Changes to a minibinder against a RidA family protein

The target was a RidA family protein from Alphaproteobacteria.

Target sequence: MVEVIDWGLPANTGPVTNAVRAGDQVYTVQIPRDPETGRVQTSGDIREQTRRALANLVLVMRQAGGTLKDVAQITVFLVEASDAEGMNEVYRTFFEPPYPNRATVIVKELLVPGMRIEMVVHAHLDRAT

Starting binder sequence: GVKIEVDREYKSAVLESENFNAYALPLREGGKMKIFVVYVASKPEYEEEIRRIVERVVREELGIEEFEVVMLKLH

Predicted complex (target, then binder):
Amino acid sequence: MVEVIDWGLPANTGPVTNAVRAGDQVYTVQIPRDPETGRVQTSGDIREQTRRALANLVLVMRQAGGTLKDVAQITVFLVEASDAEGMNEVYRTFFEPPYPNRATVIVKELLVPGMRIEMVVHAHLDRAT
Amino acid sequence: GVKIEVDREYKSAVLESENFNAYALPLREGGKMKIFVVYVASKPEYEEEIRRIVERVVREELGIEEFEVVMLKLH
Repeated sequence: MVEVIDWGLPANTGPVTNAVRAGDQVYTVQIPRDPETGRVQTSGDIREQTRRALANLVLVMRQAGGTLKDVAQITVFLVEASDAEGMNEVYRTFFEPPYPNRATVIVKELLVPGMRIEMVVHAHLDRAT
Repeated sequence: GVKIEVDREYKSAVLESENFNAYALPLREGGKMKIFVVYVASKPEYEEEIRRIVERVVREELGIEEFEVVMLKLH
């Protein structure tokens, strides 16, 4: 059974759910979105955009009953190879070893003009009790 | 030194020092304004310093008067 994870994001106009839970599995896509308004932060550099997207992931995981330690896999989409260093600098402040499985891919563009990062995330919630 | 960067358009604040990194963002949860502070610090005592700076910045730079601070330690 797939359930919506409601972490406070305003309803969007597209045919997508930002975060879902299927049993112990969490599936979410994070972009540098302001969770209060739903607007994408497109004026910041890669560090600012990464920070916003990862902070959103923290909020999603909190609502799902987990933490970033439950993140199993991330696919990172960037539009500039030169942004990888700035993204990693922020990423290392959010994650510590053992790191999630990760792929980083450079794409021609992302659908929101000015957006520099998008992350597809899969997490496995491990019940401690 | 603490470096403070405020984004008034997207209502967030970044706090950076040699001892901690923090990112504060407002979000209404359950009808209440909350300031979520996602952070890492070298020592536990810096949590109070982060909270005090965030409370000041949120009031003075973002104009939010009524809120609850939620501290979310990364690691």

All structures and effects on binding described here were computed, not measured in a laboratory.

The first mutant was Y10W. In a binder loop, Y10 lay against target R39, V40 and Q41 and hydrogen-bonded to the V40 backbone. With Y10W, the binder was predicted to bind more avidly, and this became the parent. Tryptophan lost that bond but also reached target D34, suggesting that the broader ring covered the loop better.

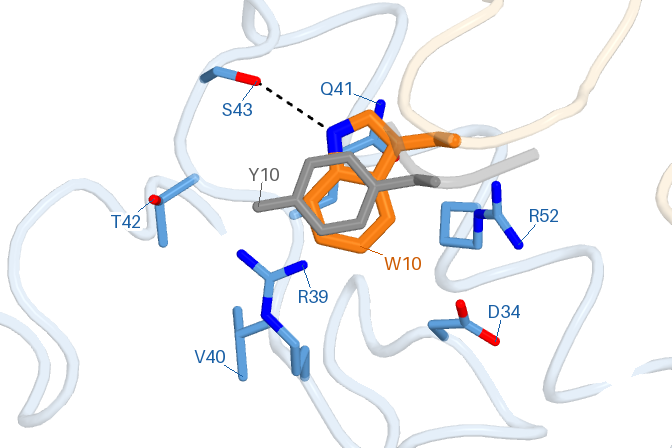
Y10W beside target D34, R39, V40 and Q41, with the old side chain gray, the new one orange and target residues blue. Throughout, dashed lines are the polar contacts of just the one model drawn; the description keeps to bonds found in a majority of the models.

E5T/L27K changed two strand positions. Binder E5 had no lasting target contact, while L27 rested on target P35 and E36. The mutant was modelled as tighter and became the parent. T5 stayed unengaged, but K27 touched target W7, G8 and P35 and hydrogen-bonded to the W7 backbone. Lysine's reach and terminal amine probably helped, although neither change was tested alone.

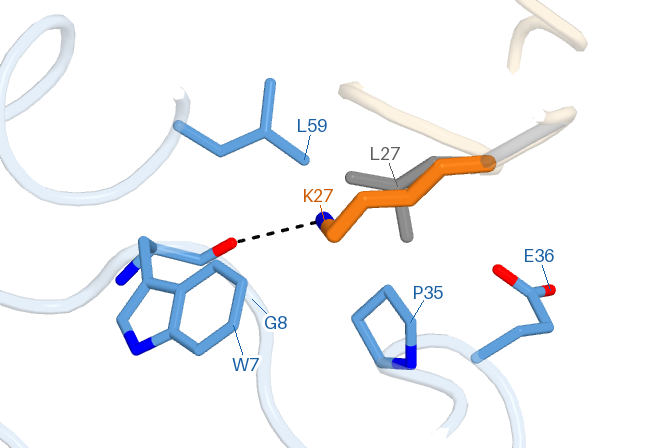
L27K near target W7, G8 and P35.

K43G removed a binder loop side chain that made no steady target contact. On this prediction, binding would be about the same, so the parent stayed. Glycine made no contact either, as expected away from the interface.

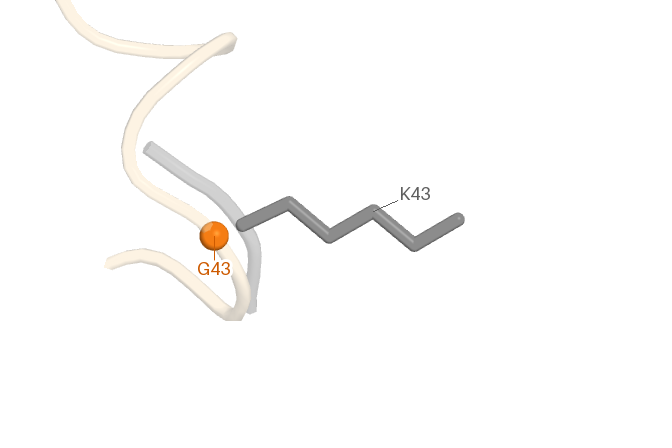
K43G, with no target residue close enough to draw.

In E9L/V14T/E29L, the original glutamates formed salt bridges, E9 with target R39 and E29 with target R62, while V14 touched target R51. The resulting binder was expected to bind far less avidly and was dropped. T14 still met R51, but neither leucine could pair with arginine, so the lost salt bridges were plausible causes.

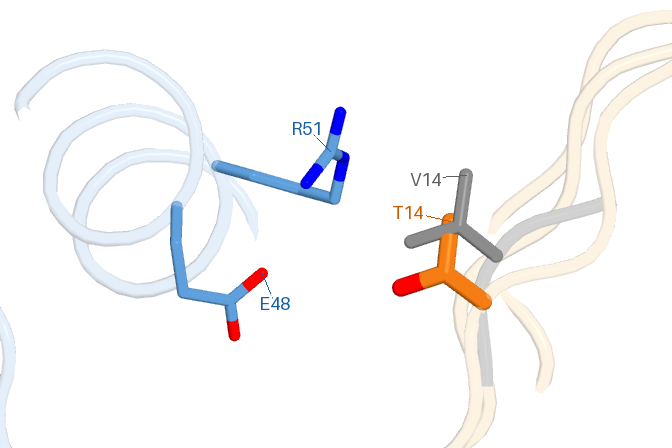
V14T near target E48 and R51.

L74Y replaced a leucine in the binder's terminal loop that packed against target F94. The computed outcome was much looser binding, and the parent was retained. Tyrosine lay against target V58 and L68 instead, perhaps because its rigid ring could not fit where leucine had sat.

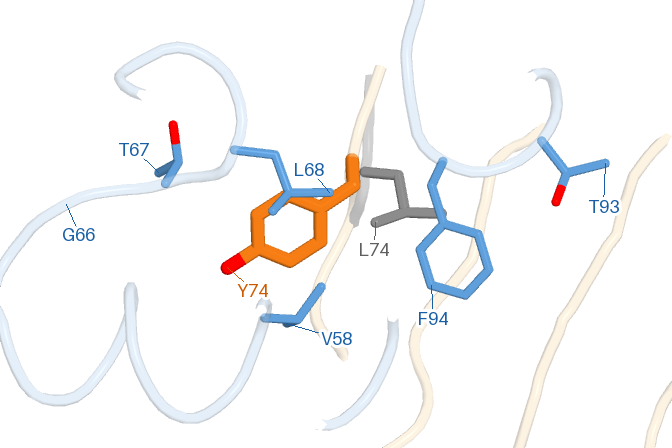
L74Y among target V58, L68 and F94.

F36Y added a hydroxyl to a binder strand residue resting on target L59. By prediction, this would weaken binding, and it was rejected. The ring still met L59, but binder E29 lost its salt bridge to target R62. The hydroxyl may have disturbed that neighboring pair.

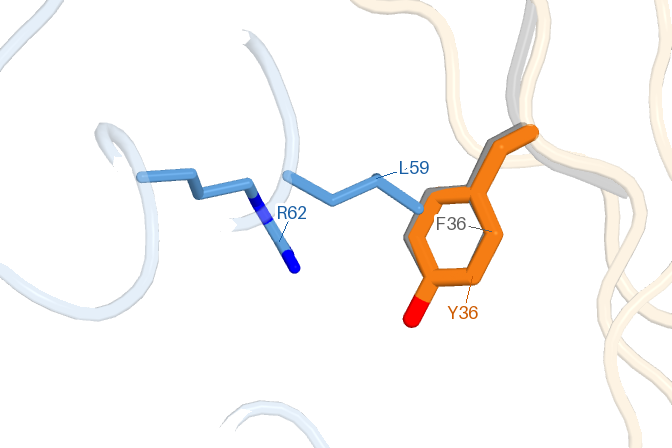
F36Y beside target L59 and R62.

Next came W10Y/V38L/V40T. Binder W10 covered the target loop around Q41, V38 touched target V58 and F94, and V40 grazed target T93. Predicted avidity was about as before, so nothing was carried forward. Y10 hydrogen-bonded to the target R33 backbone, L38 additionally reached target A55, and T40 remained peripheral. A gain at 38 may have offset the smaller ring at 10.

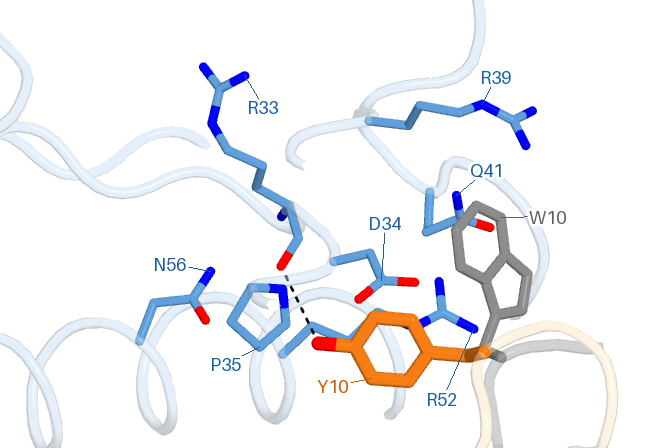
W10Y near target R33, D34, Q41 and R52.

Y23F/L25F/V38M altered the binder's sheet. Y23 lay on the target helix at R51, R52 and A55, hydrogen-bonding to R52; L25 touched target P35, and V38 met target V58 and F94. The mutant was computed to be tighter and became the parent. F23 kept the packing without the hydrogen bond, F25 added target R52, A55 and L59, and M38 covered A55, V58 and L59. Fuller nonpolar coverage of the helix probably outweighed the lost polar contacts, though no single change could be credited.

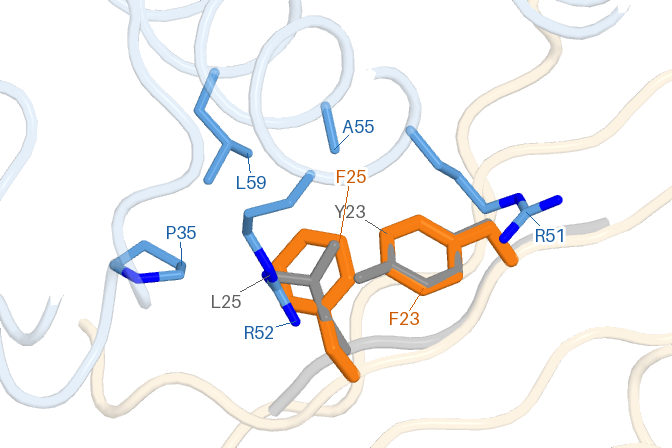
Y23F and L25F against target P35, R51, R52, A55 and L59.

In D7N/F23M/K27R, binder D7 had sat near the like-charged target E48, F23 on the helix, and K27 against the backbone of target W7 and G8. On this prediction, binding would be far weaker, and the mutant was discarded. Yet N7 hydrogen-bonded to E48, M23 kept the helix contacts, and R27 bonded to the backbone of target W7 and P35. Binder W10 lost target R39 and F25 lost P35, but the contacts did not readily explain so large a decline.

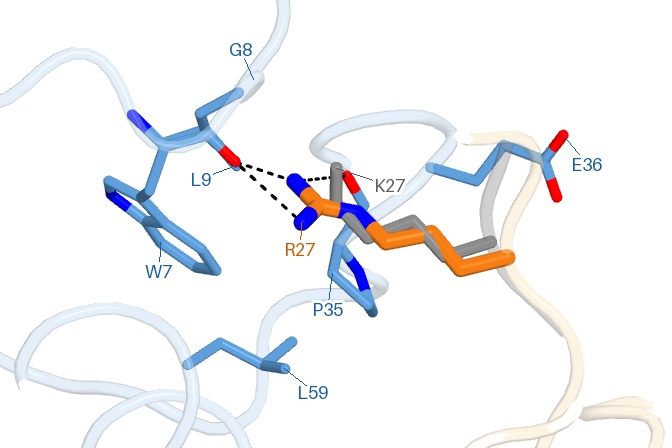
K27R near target W7, G8, P35 and L59.

P26I/R28T/L74M followed. Binder P26 only brushed target E36, R28 bonded to E36 through its backbone, and L74 touched target F94. The binder was expected to bind much as before, and the parent stood. I26 remained marginal, T28 kept the backbone bond and added another to E36, and M74 touched both V58 and F94 of the target. Flexible methionine apparently fitted where tyrosine had not.

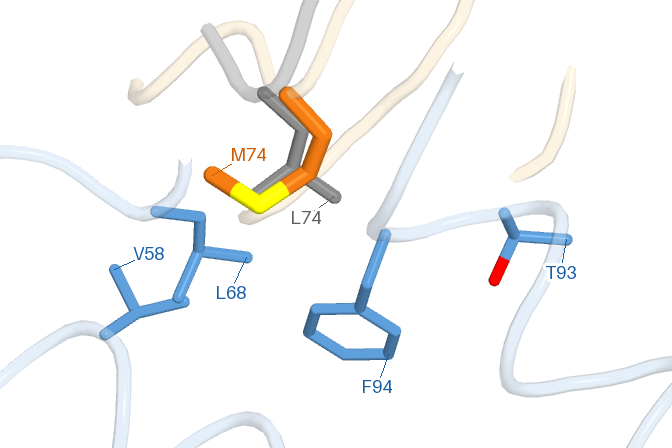
L74M beside target V58 and F94.

V14A/F23A/L72V shortened three binder side chains: V14 on target R51, F23 on R51, R52 and A55, and L72 on R62. The modelled complex was much looser, and the changes were dropped. A14 still touched R51, but A23 scarcely did, V72 left R62, and binder F25 lost target P35 and L59. A new salt bridge from binder E16 to R51 apparently could not replace the missing packing.

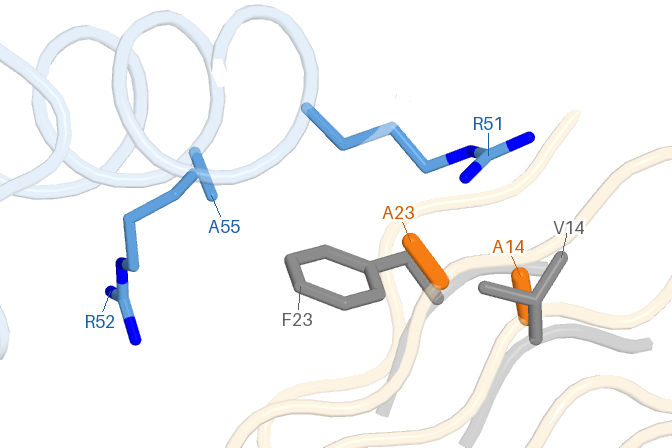
F23A and V14A facing target R51, R52 and A55.

R28K/F36R changed the binder residues that bonded to target E36 and rested on target L59, respectively. These changes would make predicted binding far weaker, and were rejected. No reliable pose emerged, so the new contacts were unknown. A positive charge beside nonpolar L59 and positive R62 was a plausible cause.

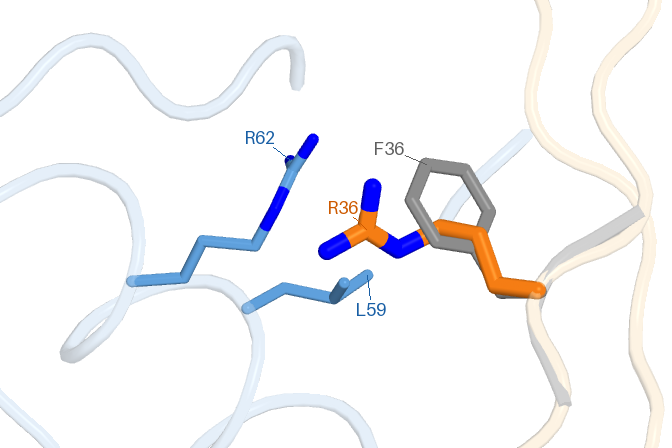
F36R near target L59 and R62, with the mutant laid onto the parent's pose.

N21I replaced a binder strand residue that just grazed target T93. With N21I, expected avidity was essentially unchanged, and the parent was kept. Isoleucine did pack against T93, but this peripheral contact seemed to add little.

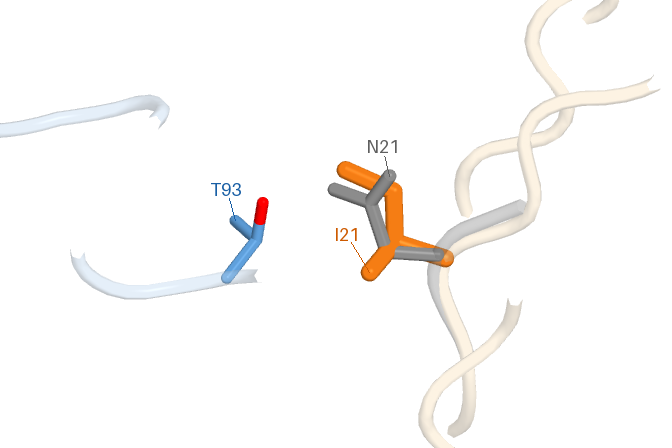
N21I beside target T93.

In F23Y/E29M/V40L, binder F23 had covered the helix, E29 had paired with target R62, and V40 had skimmed target T93. The mutant was predicted to be looser and was set aside. Y23 regained the hydrogen bond to target R52 and L40 stayed marginal, while M29 had no lasting contact. Binder K27 also lost target W7 and L59. Removing the charge at 29 was a likely cause.

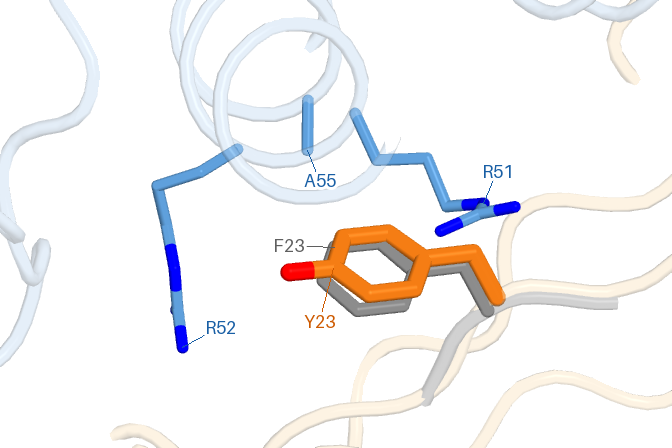
F23Y against target R51, R52 and A55.

E29Q replaced the binder's partner for target R62 with a neutral residue of similar shape. On this prediction, it would weaken binding, so E29 stayed. Glutamine made no steady contact, and binder K27 again lost target W7 and L59. This single change pointed to the negative charge itself as important.

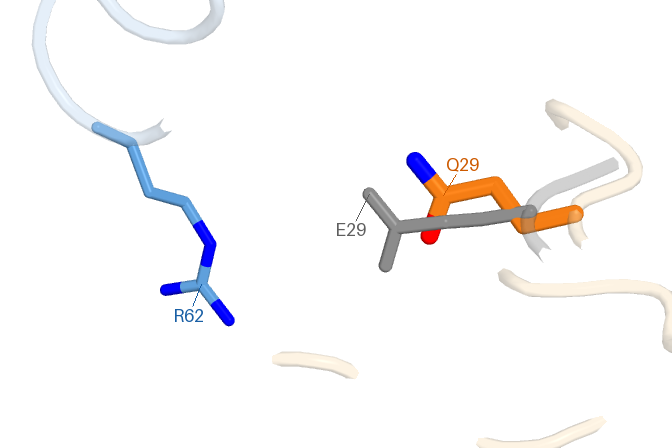
E29Q near target R62.

F23M/F36H/L72V changed the binder residues lying on the target's R51–A55 patch, L59 and R62, respectively. The binder was computed to bind far less avidly and was discarded. Each replacement kept those partners, but binder R28 lost its bond to target E36, and E29 its salt bridge. As with F36Y, a more polar ring at 36 may have unsettled its neighbors, although the other changes could have contributed.

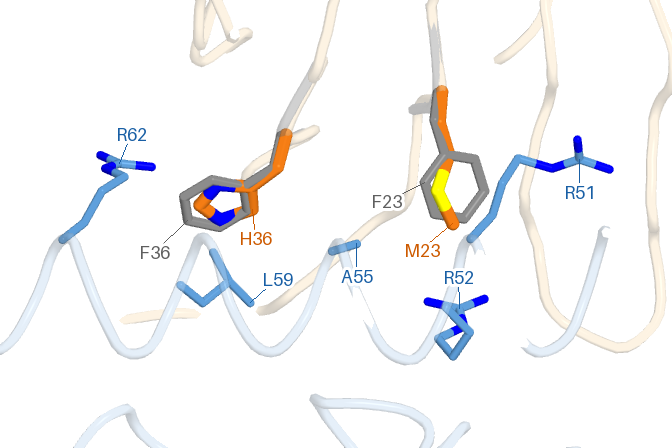
F23M and F36H near target R51, R52, A55, L59 and R62.

L72Y enlarged a binder strand residue touching target R62. The mutant was modelled as about level with the parent, which was retained. Tyrosine kept R62 and added target V58, suggesting room for bulk but little reward for it.

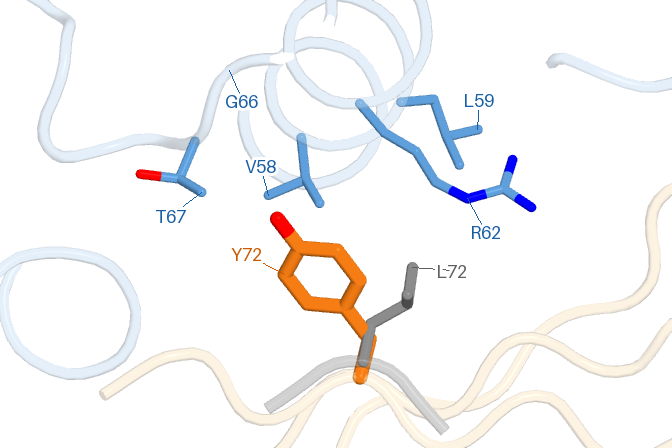
L72Y beside target V58 and R62.

In W10K/K27N/E29W, binder W10 had covered target D34, R39 and Q41, K27 had bonded to the target's W7–G8 backbone, and E29 had paired with target R62. Predicted binding was far weaker, and the parent stood. K10 gained a salt bridge to target E48 but left D34 and R39, N27 lost the backbone bonds, and W29 touched target G8 instead of R62. Weakening these anchors together probably outweighed the new ion pair.

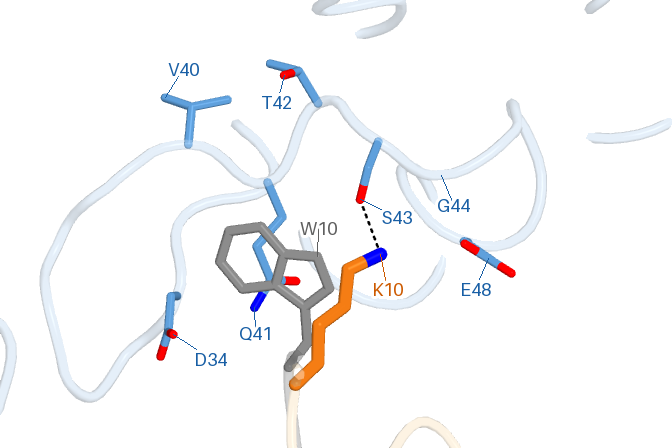
W10K near target Q41, S43 and E48.

The best design was therefore the Y23F/L25F/V38M mutant, which also carried Y10W and E5T/L27K. It was predicted to bind far better than the starting design, with a confidently modelled interface.

Final binder sequence: GVKITVDREWKSAVLESENFNAFAFPKREGGKMKIFVMYVASKPEYEEEIRRIVERVVREELGIEEFEVVMLKLH

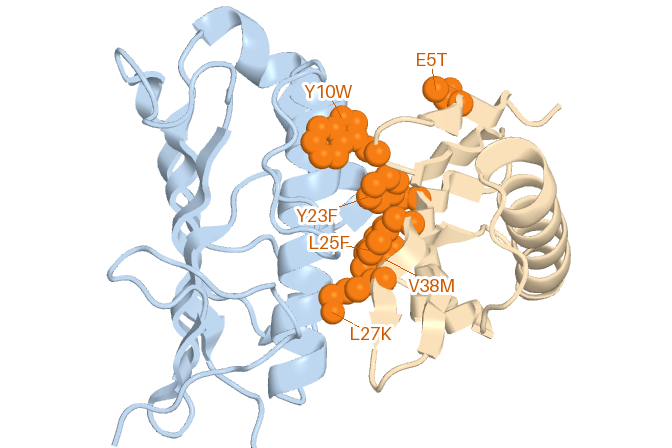
The final complex, with the target pale blue, the binder pale orange and side chains differing from the start as orange spheres.

Against this target, the predictions favored broad nonpolar coverage of the helix from R51 to L59, supplied by binder F23, F25, F36 and M38. Around that core, they favored a large aromatic residue at binder position 10 for the target's D34–Q41 loop, lysine at 27 for the W7–G8 backbone, glutamate at 29 for R62, and leucine or possibly methionine at 74 for F94. Binder positions 21 and 43 tolerated the changes tried, and 72 accepted a larger residue.

The predictions argued against removing the charge at binder position 29, placing polar groups at 36, or putting tyrosine at 74. Replacing the ring at 23 with methionine or alanine, or shortening 72, was also disfavored, though only in combination with other changes.